Antibody side chains at the surface of a DUF4332 protein

The target is a DUF4332 domain-containing protein from Prochlorococcus, and the sequence here may represent one domain of it. The site consists of helical surface and neighboring loops, with a mix of charged, polar and hydrophobic side chains.

Target sequence: MNNKSLLKDLPKNFYQEEKILISNNIKTWDSLLSISDEEINHLIYGSLGSVRNLKRLKCIAYFICTLDIQLNEAALLMHSGLISNKAISRLTPQELVQKTGRFERILRTGRIPIIDLKKAHFLIEKAKKTLLDLPKSY

Starting antibody Fv: VH: QVQLVQSGAEVKKPGASVKVSCKASGYTINRYGLHWVRQAPGQGLEWMGWIQTFVGETSYAQKVQGRVTMTADTSTSTAYMDLRSLRSDDTAVYYCARNSSRVIMVVWGQGTTVTVSS VL: DIVMTQTPLSLSVTPGQPASISCKSSQSLQYSREFTLLYWYLQKPGQPPQLLIQEVSNRFSGVPDRFSGSGSGTDFTLKISRVEAEDVGIYYCMQSLEDSYTFGQGTKVEIK

In silico complex, binder last:
């Protein structure tokens, strides 16, 4: 597990979740990844945050920690419907670019794609490697 | 109405231990993180540590590391702070204080006076 | 640990006059673009502390609007626009940026 990145400066739709996580001293992606689904329910109870959004952030934490990538890259994978390294490992680089590129076009960014063929190749190889090295508790 | 009710005053000798309780009413103790803060006579507030009550994970201030244990018992809705190897400079009022989901140390107990004297 | 330094340590105020309390931290308390982790607590005589201001400037529920917080980075201020008798007590700033939380020394506010 890699905890190089502080869990901060989240997209605005996660404002309530960022506040909840700070208040509970969950300030790294690694620490968020360690939280169980039942702990997520505890964190949300009686708040303005959502279970769905915390699960989305946990998915982002999973990609950041296992693929050693940036928040924007991990968020793009999650929003493109790629929720596990297993799902990524089954794709060709072209398919990964297509899936993430489709989502970026929906957002109408107009920017150079965050995940090009070279990056897609790297992510797929990294995802395959992580599946070979899975600890017994997963 | 949410309340934190602490155990009564304690008088201890140096080298002894003290265990202060903090009973939650109006909510389940394991729902929010709980802090312990102390205040020596005529002095300011000193944070001692906290417990993430739903998993039992703790973090302690350096000054008390190795002498303090913080626990929570869901069945009795009570948290505990156990301070060992007491010294005269441990004389203080000890407060428990809980978070809400988004707010730090929002509900405080009434305080427990611990006096350490020969 | 982050050192929190309050000035003044004691303040005598004529009723109805303003009061201002400074809190300086040994390092920036800015966590993210949205959140700076600085809090203000009031301890009235014989009572436990109570939360006044969260995240620099956000008054906690039920706190009168004569209390306001401001600042950024390492420099923070609590202002009371018109001090009342019920405002007597010791005011503390507190940081939660690091795993070990720290309070300022406290500022005692008294009525002249």
């Amino acid at each position: 597990m890699n905890n190089k990145s502080l869990l901060k400066d989240l997209p605005k739709n996660f404002y309530q979740e960022e506040k909840i996580l700070i208040s509970n001293n969950i300030k790294t992606w690694d620490s968020l990844l360690s939280i169980s689904d039942e702990e997520i329910n505890h964190l949300i109870y009686g708040s303005l945050g959502s279970v769905r959004n915390l699960k989305r952030l946990k998915c982002i934490a999973y990609f950041i920690c296992t693929l050693d990538i940036q928040l924007n890259e991990a968020a793009l994978l999650m929003h493109s419907g790629l929720i596990s390294n297993k799902a990524i490992s089954r794709l060709t680089p072209q398919e990964l670019v297509q899936k993430t590129g489709r989502f970026e076009r929906i957002l109408r960014t107009g920017r150079i794609p965050i995940i090009d063929l070279k990056k897609a190749h790297f992510l797929i190889e990294k995802a395959k490697k992580t599946l070979l090295d899975l600890p017994k508790s997963y | 109405q949410v309340q934190l009710v602490q155990s009564g005053a304690e008088v201890k000798k140096p080298g002894a231990s003290v265990k202060v309780s903090c009973k939650a009413s109006g909510y389940t103790i394991n729902r929010y993180g709980l802090h312990w803060v102390r205040q020596a006579p005529g002095q300011g507030l000193e944070w001692m540590g906290w417990i993430q009550t739903f998993v039992g994970e703790t973090s302690y201030a350096q000054k008390v590391q190795g002498r303090v244990t913080m626990t929570a018992d869901t069945s009795t809705s009570t948290a505990y702070m156990d301070l060992r190897s007491l010294r005269s400079d441990d004389t203080a009022v000890y407060y428990c204080a809980r978070n809400s989901s988004r707010v730090i140390m929002v509900v405080w107990g009434q305080g427990t006076t611990v006096t350490v004297s020969s | 640990d982050i050192v929190m330094t309050q000035t003044p340590l004691s303040l005598s105020v004529t009723p109805g006059q303003p009061a201002s309390i400074s809190c300086k931290s040994s390092q920036s308390l800015q966590y993210s673009r949205e959140f700076t982790l600085l809090y203000w607590y009031l301890q009235k005589p014989g009572q436990p502390p109570q939360l006044l201001i969260q995240e620099v400037s956000n008054r906690f529920s039920g706190v009168p609007d004569r209390f306001s917080g401001s600042g950024s980075g390492t420099d923070f201020t609590l202002k009371i626009s018109r001090v009342e008798a019920e405002d007597v007590g010791i005011y503390y700033c507190m940081q939660s940026l690091e795993d070990s939380y720290t309070f300022g020394q406290g500022t005692k506010v008294e009525i002249k």

Binder residues are marked HC for heavy chain or LC for light chain, and numbering runs sequentially along each chain, without an antibody numbering scheme. Every structure and every verdict on binding here comes from computation rather than experiment. Each variant is made from, and compared with, the best design so far, called the template.

1. Q: How does LC F35L, in CDR-L1, fare? A: It is strongly disfavored by the calculation, and the template stays. The phenylalanine lies against target Y15, E18, K19 and I22, along one face of a helix. The variant cannot be placed reliably on the target, so its contacts are unknown. Leucine is also hydrophobic, but probably cannot cover the surface that the broad ring does.

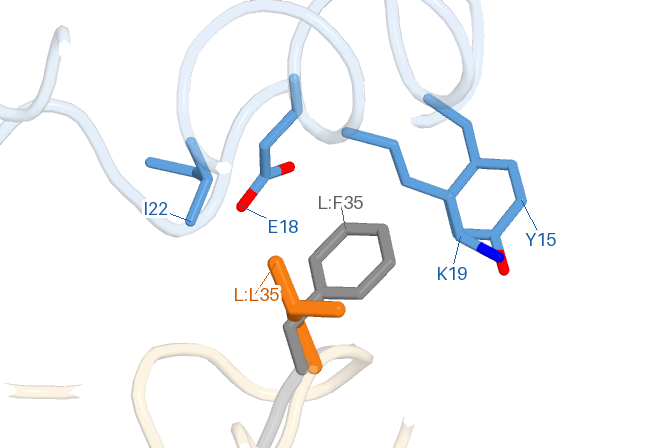
LC F35L is shown with the old side chain in gray, the new one in orange, and target Y15, E18, K19 and I22 in blue. These views use one predicted model apiece and draw its polar contacts as dashes; the text follows the consensus of the predictions, so the two can differ.

2. Q: What happens with LC Y31V, in the same loop? A: The calculation disfavors it heavily, so tyrosine remains. The tyrosine hydrogen-bonds to the backbone of target L7 and K27 while nestling among L7, K8, I22 and K27. No trustworthy arrangement of the complex emerges with valine, whose short, nonpolar side chain presumably supplies neither the reach nor the hydrogen bonding.

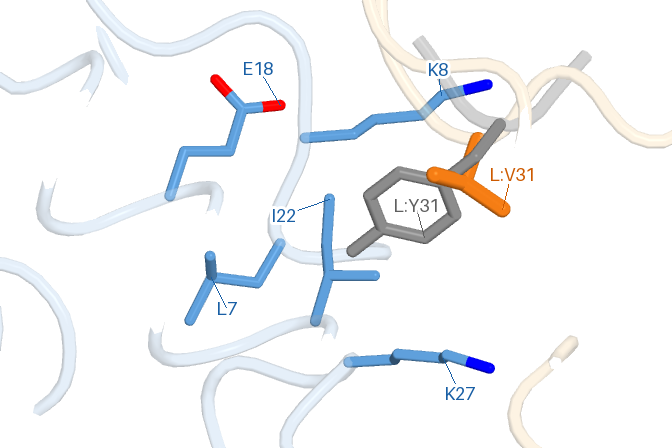
LC Y31V is superimposed on the earlier design's pose, beside target L7, K8, E18, I22 and K27.

3. Q: What is the effect of HC E57R, in CDR-H2? A: This replacement is favored by the calculation. The glutamate has no lasting contact with the target, whereas arginine forms a salt bridge with target E39. A long, positive side chain appears to suit this acidic spot, even though LC S32 loses its contact with target K8. The variant becomes the template.

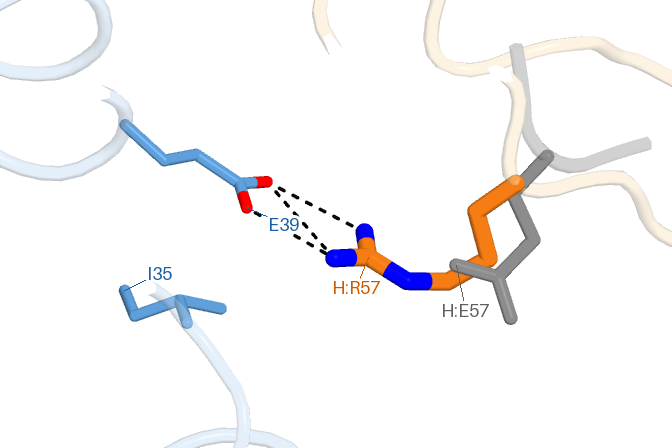
HC E57R appears with target I35 and E39.

4. Q: How does LC E55W, in CDR-L2, compare with the template? A: The calculation favors it, and it is carried forward. Glutamate's salt bridge with target K19 gives way to tryptophan resting against K19 and I22. Lysine has a long hydrocarbon stem, and covering it along with the isoleucine may be worth more than the charge pair. Elsewhere, LC S32 regains target K8 but loses its hydrogen bond to E18, and LC E34 leaves target Y15.

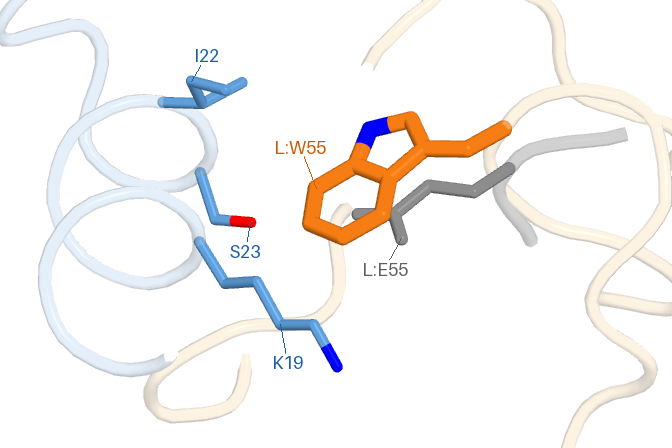
LC E55W is drawn beside target K19, I22 and S23.

5. Q: What follows from LC W55Q at that position? A: It is disfavored by a wide margin, and tryptophan stays. Glutamine only grazes target K19, where the ring covers both K19 and I22. LC S32 and LC E34 recover their contacts with target E18 and Y15, respectively, while LC S32 loses target K8. These shifts apparently do not make up for the missing nonpolar surface.

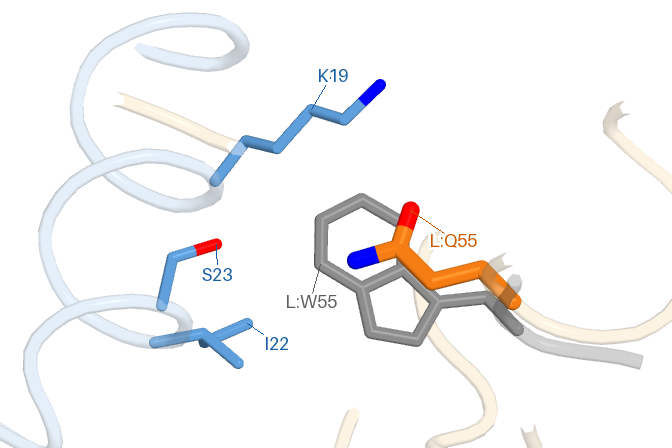
Target K19, I22 and S23 accompany LC W55Q.

6. Q: How is LC L37D, in CDR-L1, judged? A: The calculation strongly disfavors it, leaving the template unchanged. Leucine leans on target I22, while aspartate instead makes a salt bridge with target K27. The bridge between HC R57 and target E39 also disappears. A new charge pair seems a poor exchange for hydrophobic contact here, perhaps because aspartate is costly to remove from water.

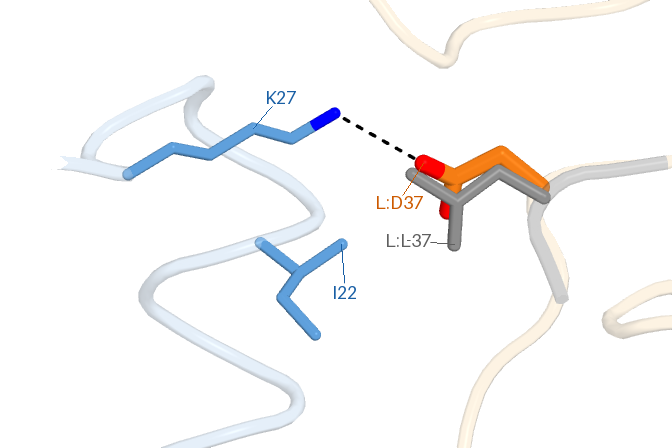
LC L37D is shown with target I22 and K27.

7. Q: What does LC Y101L, in CDR-L3, do? A: It is essentially neutral in the calculation and is not adopted. Tyrosine only brushes target N25, and leucine makes no persistent contact. This ring probably contributes little to the interface.

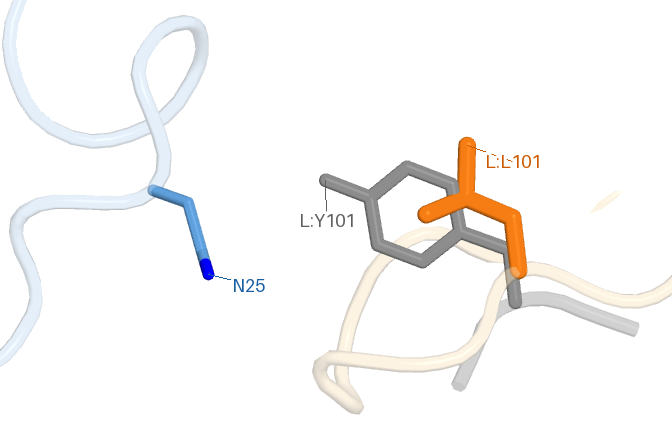
LC Y101L appears beside target N25.

8. Q: How does LC Y31T, in CDR-L1, fare? A: The variant is heavily disfavored, and the template stands. Threonine makes only glancing contact with target L7 and K8, losing tyrosine's backbone hydrogen bonds and its fit against I22 and K27. Nearby, LC R33 loses its salt bridge, its backbone hydrogen bond and its close fit with target D9. A hydroxyl on so short a side chain seems unable to stand in for tyrosine's.

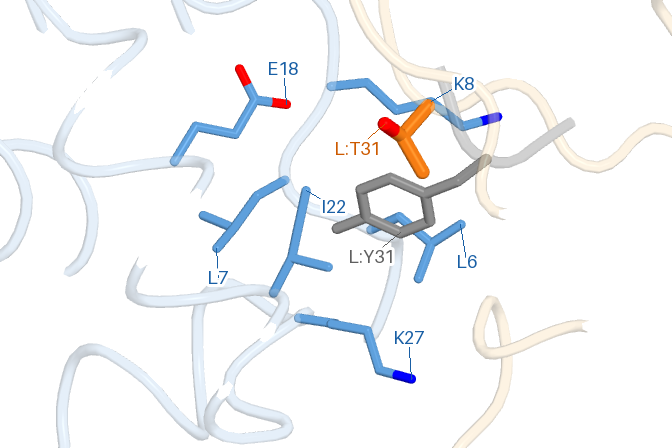
LC Y31T is drawn with target L6, L7, K8, E18, I22 and K27.

9. Q: What comes of HC S101M, in CDR-H3? A: It is disfavored by the calculation, so serine is retained. The serine's backbone hydrogen-bonds to target N24. Methionine lacks that bond and lies against target G46 and S47 instead. Accommodating the larger side chain may shift the loop, at a cost the new contacts do not repay.

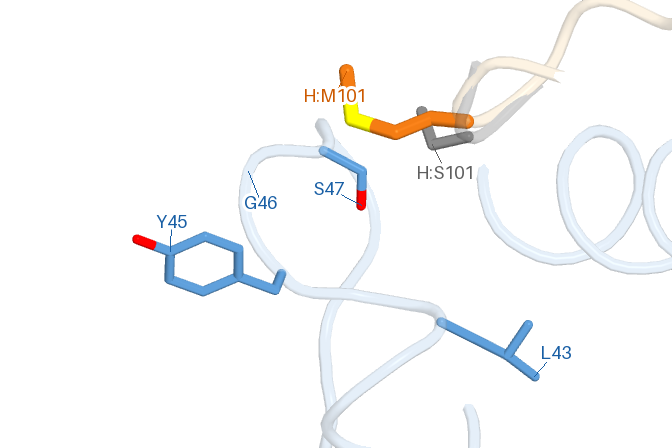
HC S101M is shown alongside target L43, Y45, G46 and S47.

10. Q: What is the effect of HC V103I, also in CDR-H3? A: The calculation has no clear preference, and the template keeps valine. Both side chains merely skim target S23, so the extra carbon appears to find nothing useful to cover.

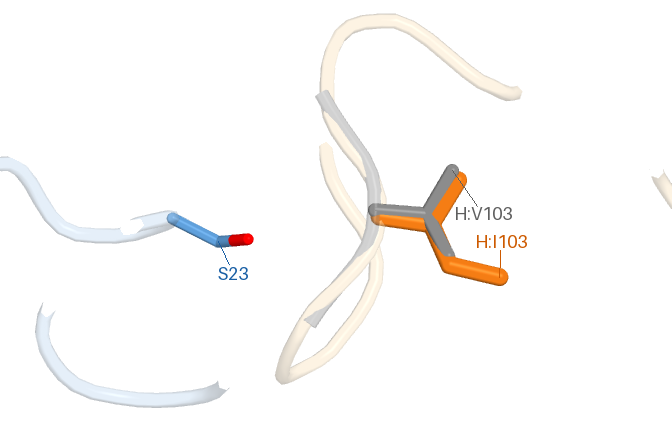
Target S23 is drawn next to HC V103I.

11. Q: How does HC R102D, in the same loop, compare? A: It is favored by the calculation and becomes the template. Arginine lies against target K19 and I20, bringing its positive charge close to the lysine's. Aspartate keeps those contacts and the backbone hydrogen bond to target S23, and adds a salt bridge with K19. Turning repulsion into attraction is the likely benefit. HC Q52 also gains a hydrogen bond to target N24.

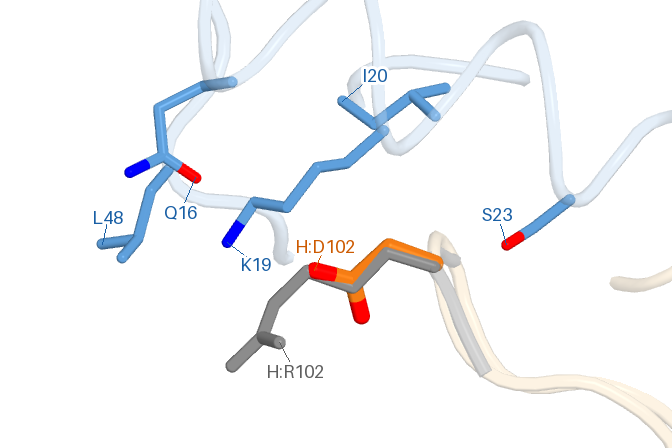
HC R102D appears with target Q16, K19, I20, S23 and L48.

12. Q: What happens with LC Y31H, in CDR-L1? A: It comes out about level with the template, which keeps tyrosine. Histidine preserves the hydrogen bond to the backbone of target L7 and still fits against K8, I22 and K27. The bond to K27 is lost, as is the contact of LC W55 with target I22. Taken with valine and threonine, this suggests that the position needs a flat ring able to hydrogen-bond.

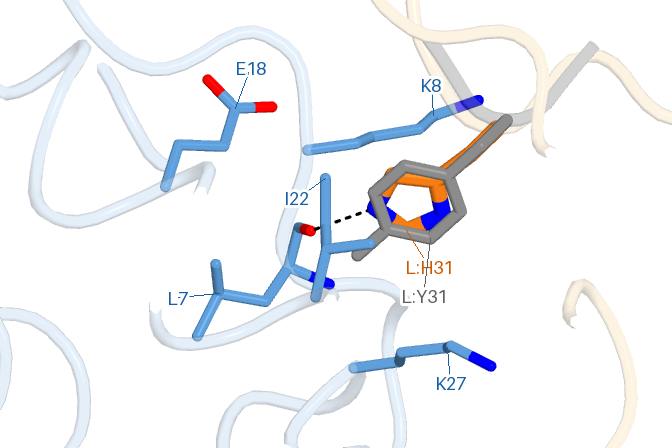
LC Y31H is shown among target L7, K8, E18, I22 and K27.

13. Q: How is LC W55E, in CDR-L2, judged in the present template? A: The calculation disfavors it, and tryptophan remains. Glutamate gives up the ring's contact with target K19 and I22 and scarcely reaches K19, without restoring its earlier salt bridge. Possibly HC D102 already satisfies that charge. LC S32 and LC R33 gain hydrogen bonds to target E18 and the D9 backbone, respectively, while HC Q52 loses its bond to target N24.

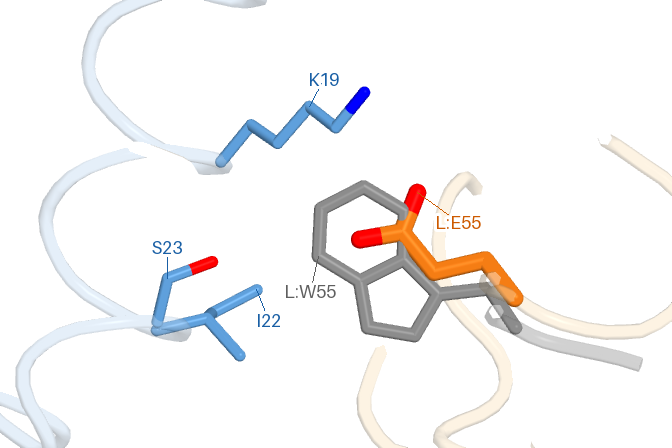
LC W55E is pictured with target K19, I22 and S23.

14. Q: What does HC N30F, in CDR-H1, do? A: It is neither favored nor disfavored, and is not carried forward. Asparagine's backbone hydrogen-bonds to target H42, whereas phenylalanine finds no stable partner. HC Q52 loses target N24 and HC F54 loses target E39, but HC Y32 gains a hydrogen bond to the backbone of target Y45. The changes may roughly cancel, though the contacts alone do not establish this.

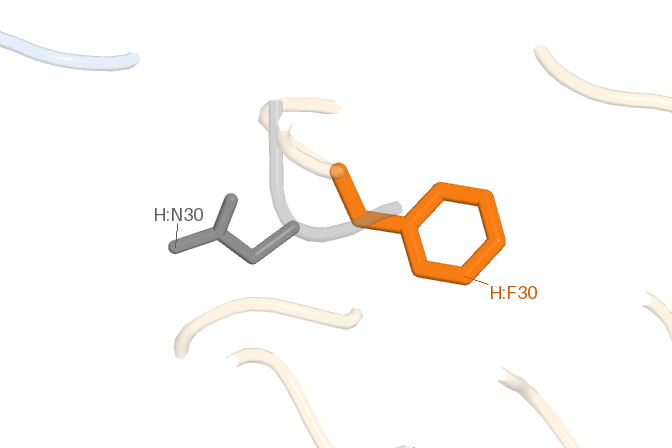
HC N30F is shown with no target residue near enough to draw.

15. Q: What follows from LC D99I, in CDR-L3? A: The calculation rates it about the same, so aspartate stays. Its hydrogen bond to target N25 dwindles to a faint touch with isoleucine, and HC Q52 loses its bond to target N24. These bonds may add little, since water can serve as an alternative partner.

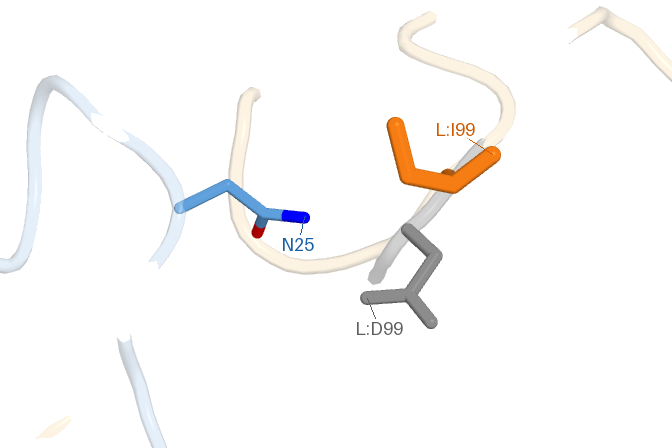
LC D99I is drawn beside target N25.

The best design overall is HC E57R + LC E55W + HC R102D. The calculation strongly favors it over the start and predicts its interface with confidence.

Final sequences: VH: QVQLVQSGAEVKKPGASVKVSCKASGYTINRYGLHWVRQAPGQGLEWMGWIQTFVGRTSYAQKVQGRVTMTADTSTSTAYMDLRSLRSDDTAVYYCARNSSDVIMVVWGQGTTVTVSS VL: DIVMTQTPLSLSVTPGQPASISCKSSQSLQYSREFTLLYWYLQKPGQPPQLLIQWVSNRFSGVPDRFSGSGSGTDFTLKISRVEAEDVGIYYCMQSLEDSYTFGQGTKVEIK

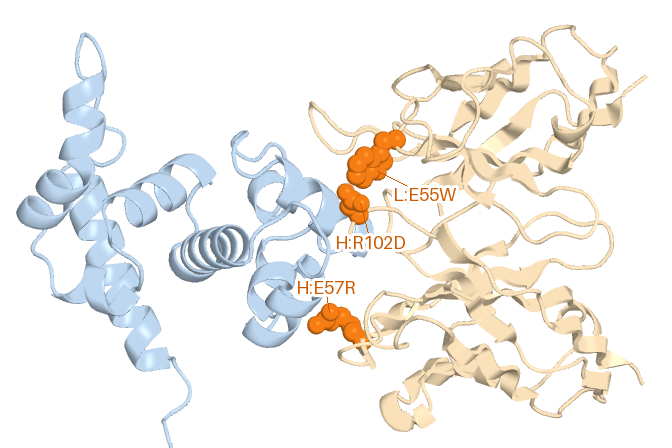
The whole final complex is shown with the target in pale blue, the binder in pale orange, and side chains that differ from the start as orange spheres.

Against this target, the predictions favor aromatic and hydrophobic light-chain residues gathered around target I22. That means phenylalanine at LC 35, leucine at LC 37, tryptophan at LC 55, and a hydrogen-bonding ring, tyrosine or histidine, at LC 31. On the heavy chain they favor complementary charges, with arginine at HC 57 facing target E39 and aspartate at HC 102 facing target K19. They also prefer serine to methionine at HC 101, where the backbone bonds to target N24.

For predicted affinity, avoid trading the rings at LC 31, LC 35 and LC 55 for smaller, nonaromatic side chains, putting aspartate at LC 37, or placing a positive charge at HC 102. A salt bridge is not automatically a gain, since the hydrophobic side chain is preferred at both LC 37 and LC 55. HC 30, HC 103, LC 99 and LC 101 each tolerate the replacement tried, with no clear computed benefit.